Biochemist: The target is xanthine phosphoribosyltransferase from Alphaproteobacteria, possibly just one domain of it: MNKPSTFRETRPVSWQDVHRDSLALAGKLATEGPWHTIAAITRGGMTPAQILAIELGIRHVETIGIASYEGRDQGPPRILKACEGSGEGWLVVDDIVDTGATAEIVRTMLPEACLVAIYVKPDGEPLVDHYVTEIPQDVWIEFPWNQPATKG

The starting design is a 94-residue minibinder: DDEDSLTKEELEKLADLIVDDPDKFKKKAKKLLKLLFGKKVVDAIIDLMIDKAKKYGKEQIYKKLEQVLNNKFKRASKKTKKEVKKIFKELNKE

Where do they meet?

Structural biologist: All the structures and binding changes here are computed, not measured. The site centres on a target helix carrying Ala101, Glu104, Ile105, Thr108 and Met109, flanked by Ile79 on a strand and Glu84 and Pro111 in loops. The binder's third helix lays Val41, Ala44, Ile45 and Leu48 across this surface, while its Lys52, Lys55 and Tyr56 meet Glu84. Its fourth helix adds Gln67, Val68 and Lys72.

Biochemist: After Ala44 to Pro and Leu48 to Ala in the binder, does it bind more or less avidly?

Structural biologist: Less avidly, by prediction. Ala44 originally rests on the target's Ile79 and Ile105, and Leu48 on Ile79, Thr108 and Met109. The variant has no reliable placement. Proline tends to disrupt helices and alanine gives up hydrophobic bulk, so either could be responsible.

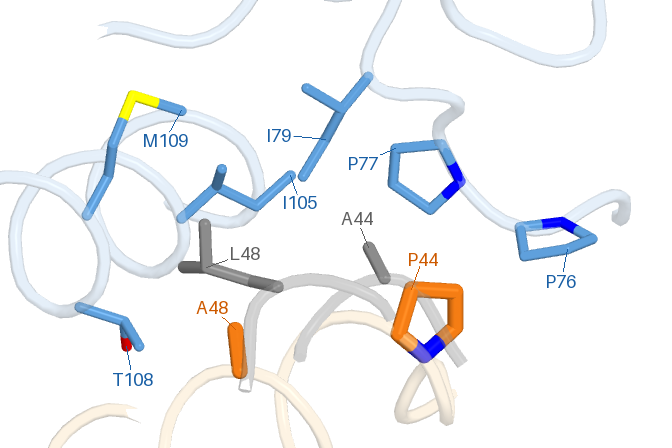
Leu48 to Ala and Ala44 to Pro near Ile79, Ile105 and Met109, with old side chains gray, new ones orange and target residues blue. Only one of the repeated predictions is pictured each time, with dashes for its possible hydrogen bonds; a bond that most other predictions lack is treated as absent in the text.

Biochemist: True or false: with Lys52 to Arg and Lys72 to Ala, binding is less tight than in the working design.

Structural biologist: True, it is predicted to be less tight. These lysines form salt bridges with the target's Glu84 and Glu104, respectively. Arginine keeps the charge and alanine removes it, but the variant's position is too uncertain to show which substitution matters.

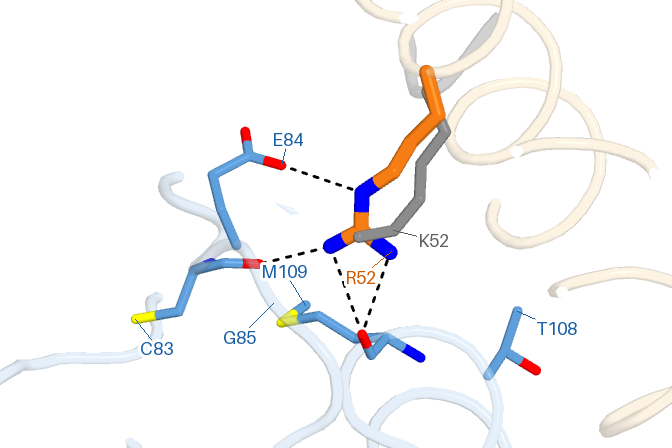
Lys52 to Arg near the target's Glu84 and Met109.

Biochemist: Do Gly38 to Leu and Met49 to Phe reduce affinity?

Structural biologist: No, they greatly raise predicted affinity, and both enter the working design. Neither original residue touches the target consistently. Now Leu38, in a binder loop, lies against the target's Ala101 and Glu104 and hydrogen-bonds to Glu104 through its backbone, while Phe49 on the third helix meets Thr108. The binder's Val41 also reaches Pro77, though Tyr56 loses its hydrogen bond to Glu84. The wider coverage probably helps, but the credit belongs to the pair.

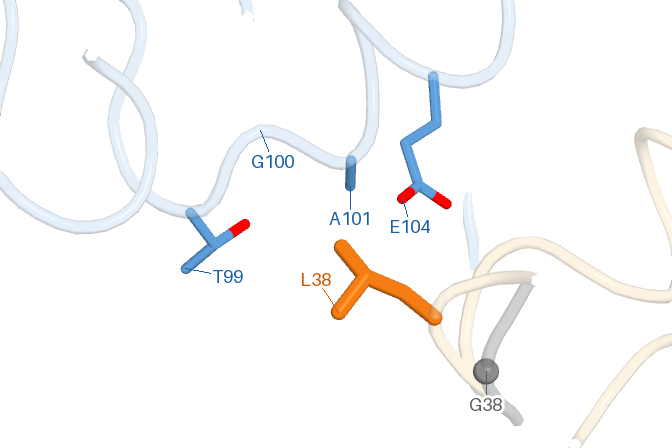
Gly38 to Leu beside the target's Ala101 and Glu104.

Biochemist: Is the Leu48 to Val variant worse at binding?

Structural biologist: Yes, it is modelled as worse. Valine keeps the target's Thr108 but loses Ile79 and Met109. It seems too short to span this hydrophobic patch, and new contacts from the binder's Phe37 and Val68 don't compensate.

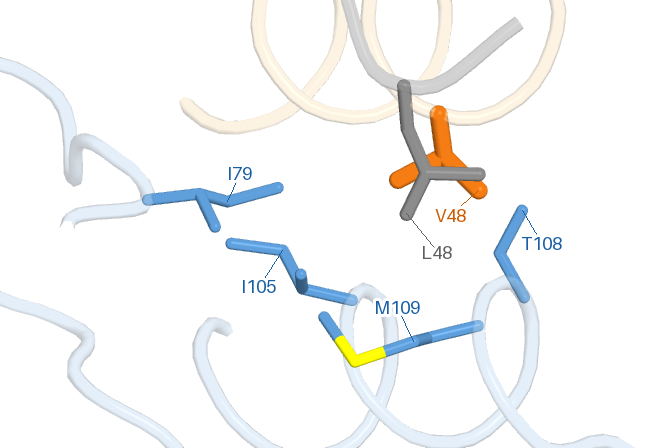
Leu48 to Val facing the target's Ile79, Thr108 and Met109.

Biochemist: Choose a label for Leu38 to Val: beneficial, detrimental or neutral.

Structural biologist: Detrimental, according to the prediction. Valine still touches and hydrogen-bonds to the target's Glu104 but no longer reaches Ala101. The binder's Lys64 also loses a hydrogen bond to the backbone of Thr108. Leucine's shape probably fits better here.

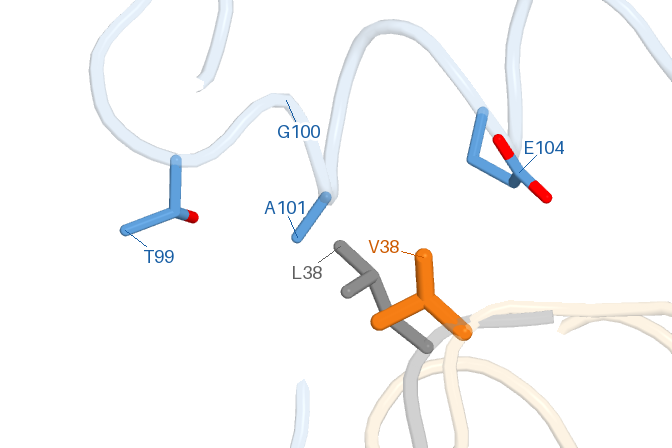
Leu38 to Val near the target's Ala101 and Glu104.

Biochemist: Does binding rise after Lys55 to Leu?

Structural biologist: No, predicted binding stays about flat, so Lys55 remains. By now this third-helix residue only grazes the target's Glu84, as does leucine, so its charge appears dispensable. Lys64 again loses its bond to Thr108, suggesting that this loss alone doesn't explain the Val38 result.

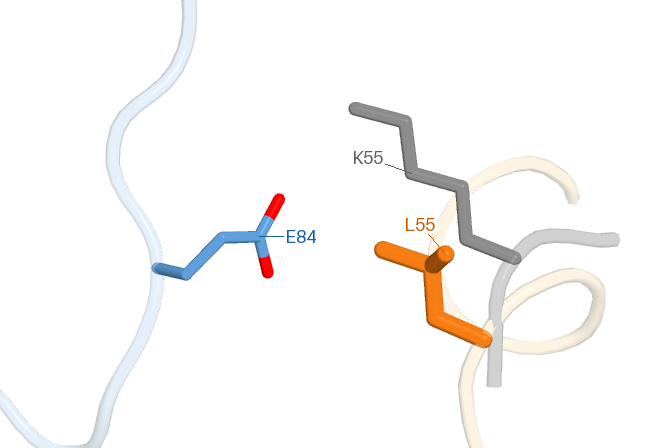
Lys55 to Leu beside the target's Glu84.

Biochemist: After Val41 to Ala, is binding more or less avid?

Structural biologist: More avid, the prediction suggests, and Ala41 joins the working design. Valine touches the target's Pro77, Ala101 and Ile105; alanine exchanges Pro77 for Glu104. The binder's Leu38 shifts from Ala101 to Gly100, and Ile45 loses Ile105. A small side chain that favors helices may let the two helices settle together more comfortably.

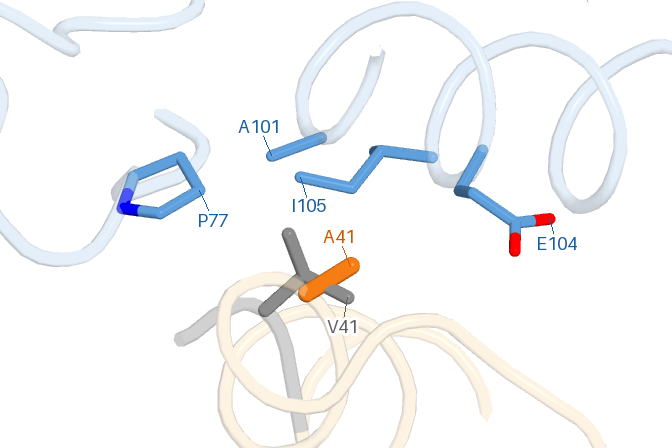
Val41 to Ala among the target's Pro77, Ala101, Glu104 and Ile105.

Biochemist: True or false: the Leu48 to Ile variant binds less tightly.

Structural biologist: False; computed binding is roughly equal, and Leu48 stays. Isoleucine keeps the target's Ile79, Thr108 and Met109 and adds Ile105, while the salt bridge to Glu84 passes from the binder's Lys52 to Lys55. Matching leucine's size and hydrophobicity seems sufficient.

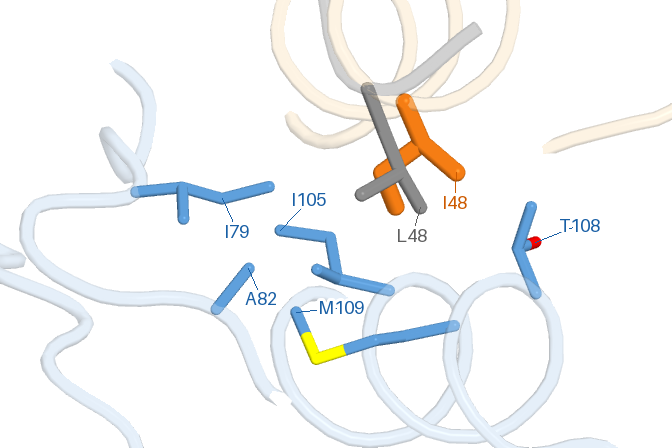
Leu48 to Ile against the target's Ile79, Ile105, Thr108 and Met109.

Biochemist: Do Ile45 to Phe and Tyr56 to Phe reduce affinity?

Structural biologist: Yes, predicted affinity drops sharply. In the working design these third-helix residues touch the target's Thr108 and Glu84, respectively; the variant has no dependable docking position. A ring at 45 might crowd the interface, or Tyr56's hydroxyl might matter, but the effects can't be separated.

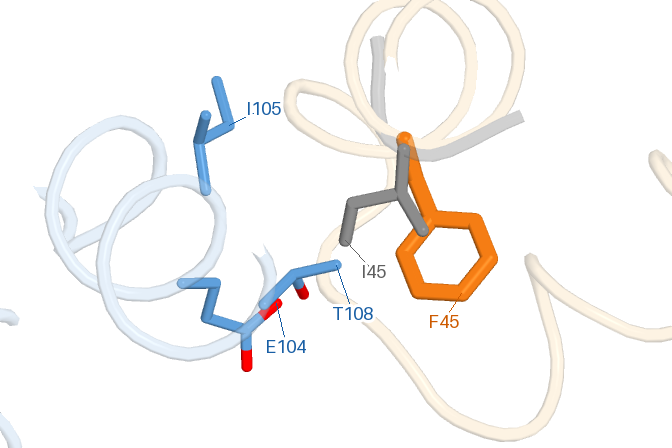
Ile45 to Phe near the target's Glu104, Ile105 and Thr108.

Biochemist: Is the Ala41 to Ile variant worse at binding?

Structural biologist: Yes, much worse in the prediction. Isoleucine keeps the target's Ala101, Glu104 and Ile105 and adds Pro77. Some neighbours gain contacts too, but the binder's Ala44 loses Ile105 and Leu38 loses Gly100. Since alanine also beats valine, I infer that branched bulk here props the helices apart, even while touching more of the target.

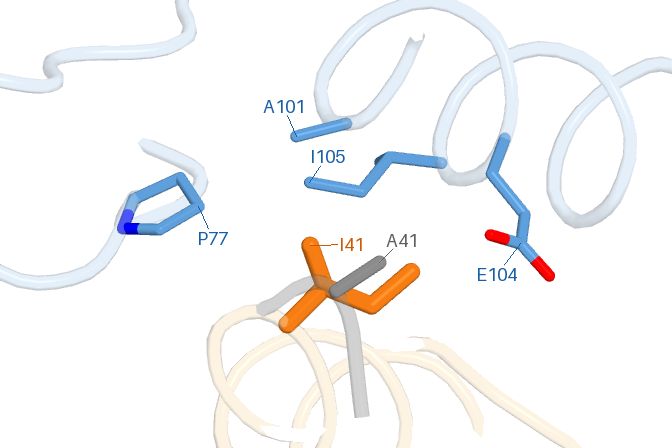
Ala41 to Ile among the target's Pro77, Ala101, Glu104 and Ile105.

Biochemist: Which label fits Ala44 to Ser with Leu48 to Thr: beneficial, detrimental or neutral?

Structural biologist: Strongly detrimental, as computed. The original pair covers the target's Ile79, Ile105, Thr108 and Met109, and the variant can't be placed with confidence. Both substitutions bring hydroxyls to a largely hydrophobic patch, where burying them is probably costly, and threonine is also shorter than leucine.

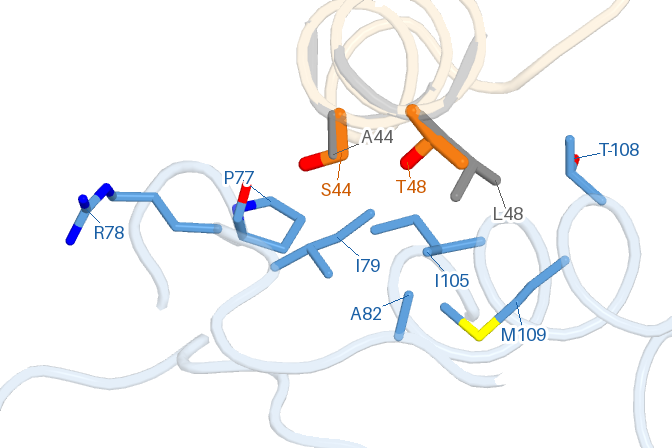
Leu48 to Thr and Ala44 to Ser, laid onto the earlier design's pose, near the target's Ile79, Ile105 and Met109.

Biochemist: Does binding rise after Lys64 to Asn?

Structural biologist: No, it is expected to fall. From the binder's fourth helix, Lys64 hydrogen-bonds to the backbone of the target's Thr108 and Met109. Asparagine merely brushes Thr108 and Pro111, and the binder's Lys52 loses its salt bridge, despite added contacts from Leu38 and Ile45. Lysine's reach and positive charge probably suit the exposed carbonyls at the end of the target helix.

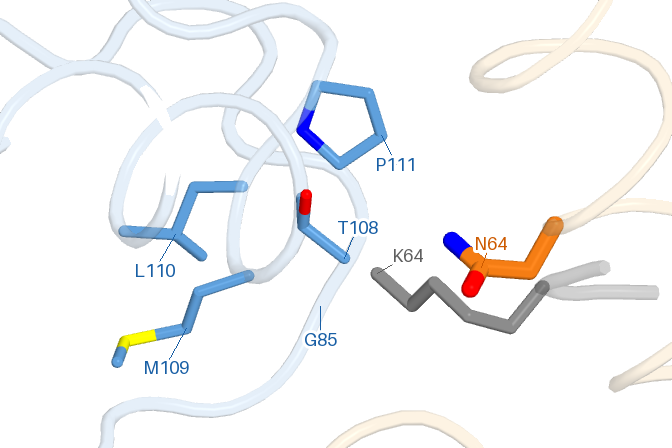
Lys64 to Asn near the target's Thr108, Met109 and Pro111.

Biochemist: With Leu38 to Glu and Phe49 to Met, is binding more or less avid?

Structural biologist: Far less avid, the modelling indicates. Glu38 keeps the contact and backbone bond with the target's Glu104 but loses Gly100, and Met49 only skims Thr108, where phenylalanine sits firmly. Repulsion between the glutamates and the loss of the ring could both contribute.

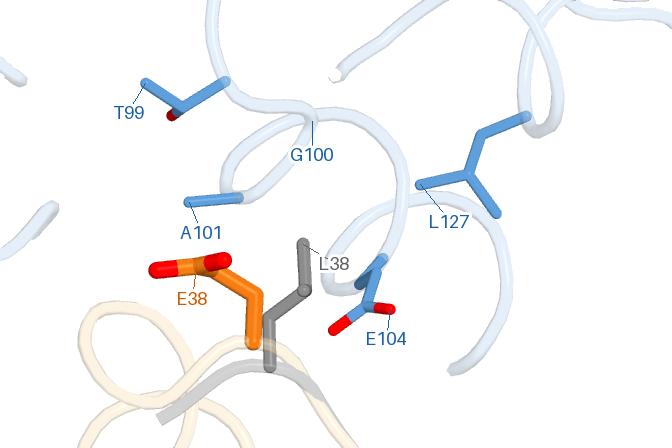
Leu38 to Glu beside the target's Gly100 and Glu104.

Biochemist: True or false: the Leu38 to Tyr variant binds less tightly.

Structural biologist: True, and by a wide predicted margin. Tyrosine retains the interactions with the target's Glu104 and trades Gly100 for Thr99 and Ala101. Those contacts don't explain so large a drop, though the rigid ring may fit poorly.

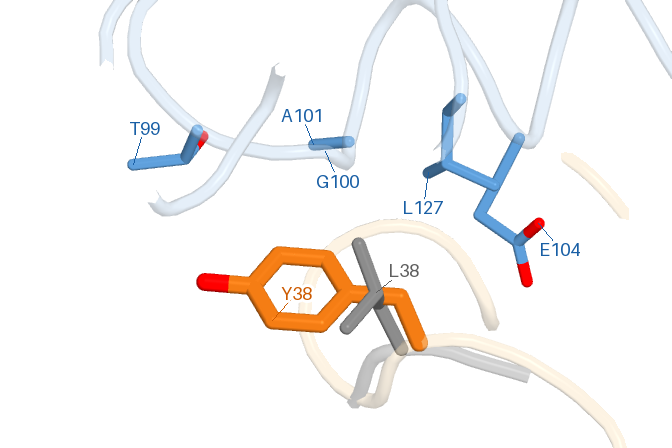
Leu38 to Tyr near the target's Thr99, Ala101 and Glu104.

Biochemist: Do Leu38 to Asn and Lys64 to Asn together reduce affinity?

Structural biologist: Yes, they lower predicted affinity greatly. Asn38 keeps its backbone bond to the target's Glu104, touches Ala101 and hydrogen-bonds to Thr99's backbone, but gives up leucine's packing against Gly100 and Glu104. Asn64 again loses the bonds to Thr108 and Met109. The decline exceeds that for Asn64 alone, suggesting that a polar residue at 38 adds its own cost.

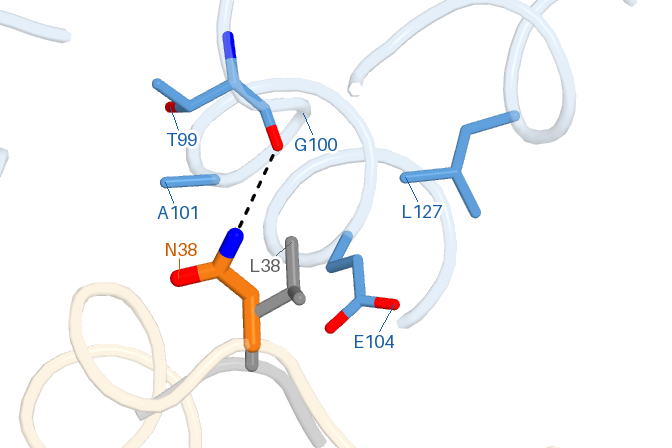
Leu38 to Asn near the target's Thr99, Ala101 and Glu104.

Biochemist: Is the Lys52 to Glu variant worse at binding?

Structural biologist: No, it is predicted to be better, and Glu52 goes into the working design. This third-helix position gives up its salt bridge to the target's Glu84 and makes only glancing contact with Met109. The contacts don't explain the gain. Exposed salt bridges often contribute little, and glutamate might suit the lysine-rich binder itself, but that is conjecture.

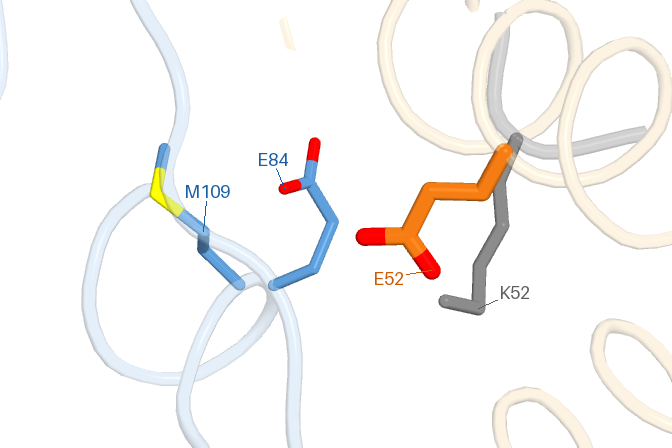
Lys52 to Glu near the target's Glu84 and Met109.

Biochemist: With Glu52 in place, is Leu48 to Ile beneficial, detrimental or neutral?

Structural biologist: Neutral in the prediction, so Leu48 is retained. Both side chains cover the target's Ile79, Thr108 and Met109, and the binder's Leu38 regains Ala101 to no evident benefit. The patch again seems to accept either isomer.

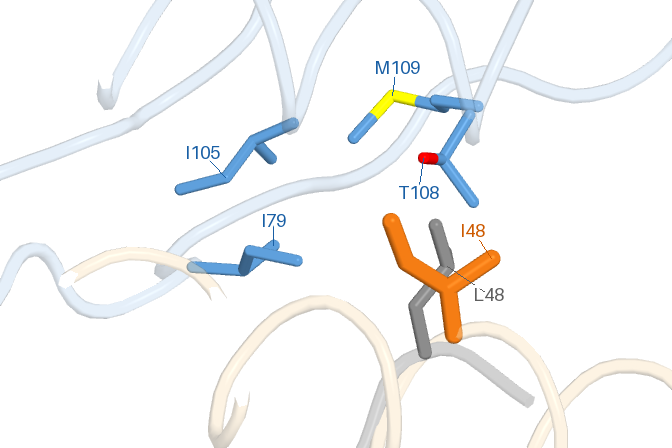
Leu48 to Ile against the target's Ile79, Thr108 and Met109.

Biochemist: Which design is best overall?

Structural biologist: The one combining Gly38 to Leu, Val41 to Ala, Met49 to Phe and Lys52 to Glu. Its interface is confidently modelled, and its predicted binding is far better than the starting design's. Its sequence is: DDEDSLTKEELEKLADLIVDDPDKFKKKAKKLLKLLFLKKAVDAIIDLFIDEAKKYGKEQIYKKLEQVLNNKFKRASKKTKKEVKKIFKELNKE

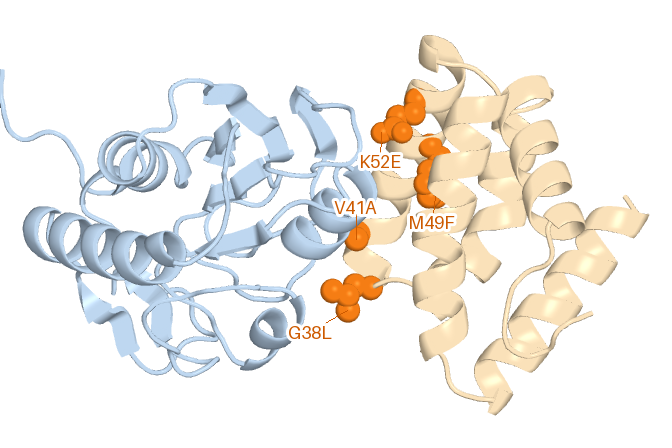
The final complex, with the target pale blue, the binder pale orange and side chains that differ from the start as orange spheres.

Biochemist: So what does this target want from a binder?

Structural biologist: The predictions favor a snug hydrophobic face along the target's helix and neighbouring Ile79. On the binder, that means leucine at 38 beside Gly100 and Glu104, a small alanine at 41 against Ala101 and Ile105, and leucine or isoleucine at 48 spanning Ile79, Thr108 and Met109. Ala44, Ile45 and Phe49 complete that face, though none is varied alone. At the rim, they favor Lys64 reaching the target's backbone. The binder's Lys72 keeps its salt bridge to Glu104, but Glu84 seems not to need one, and glutamate is preferred to lysine at 52.

They disfavor branched bulk at 41, shorter side chains at 48 or 64, and valine or tyrosine at 38. From paired substitutions, they also caution against polar residues at 38, 44 and 48, proline at 44 and a ring at 45. Extra contacts appear to help only when the side chain fits.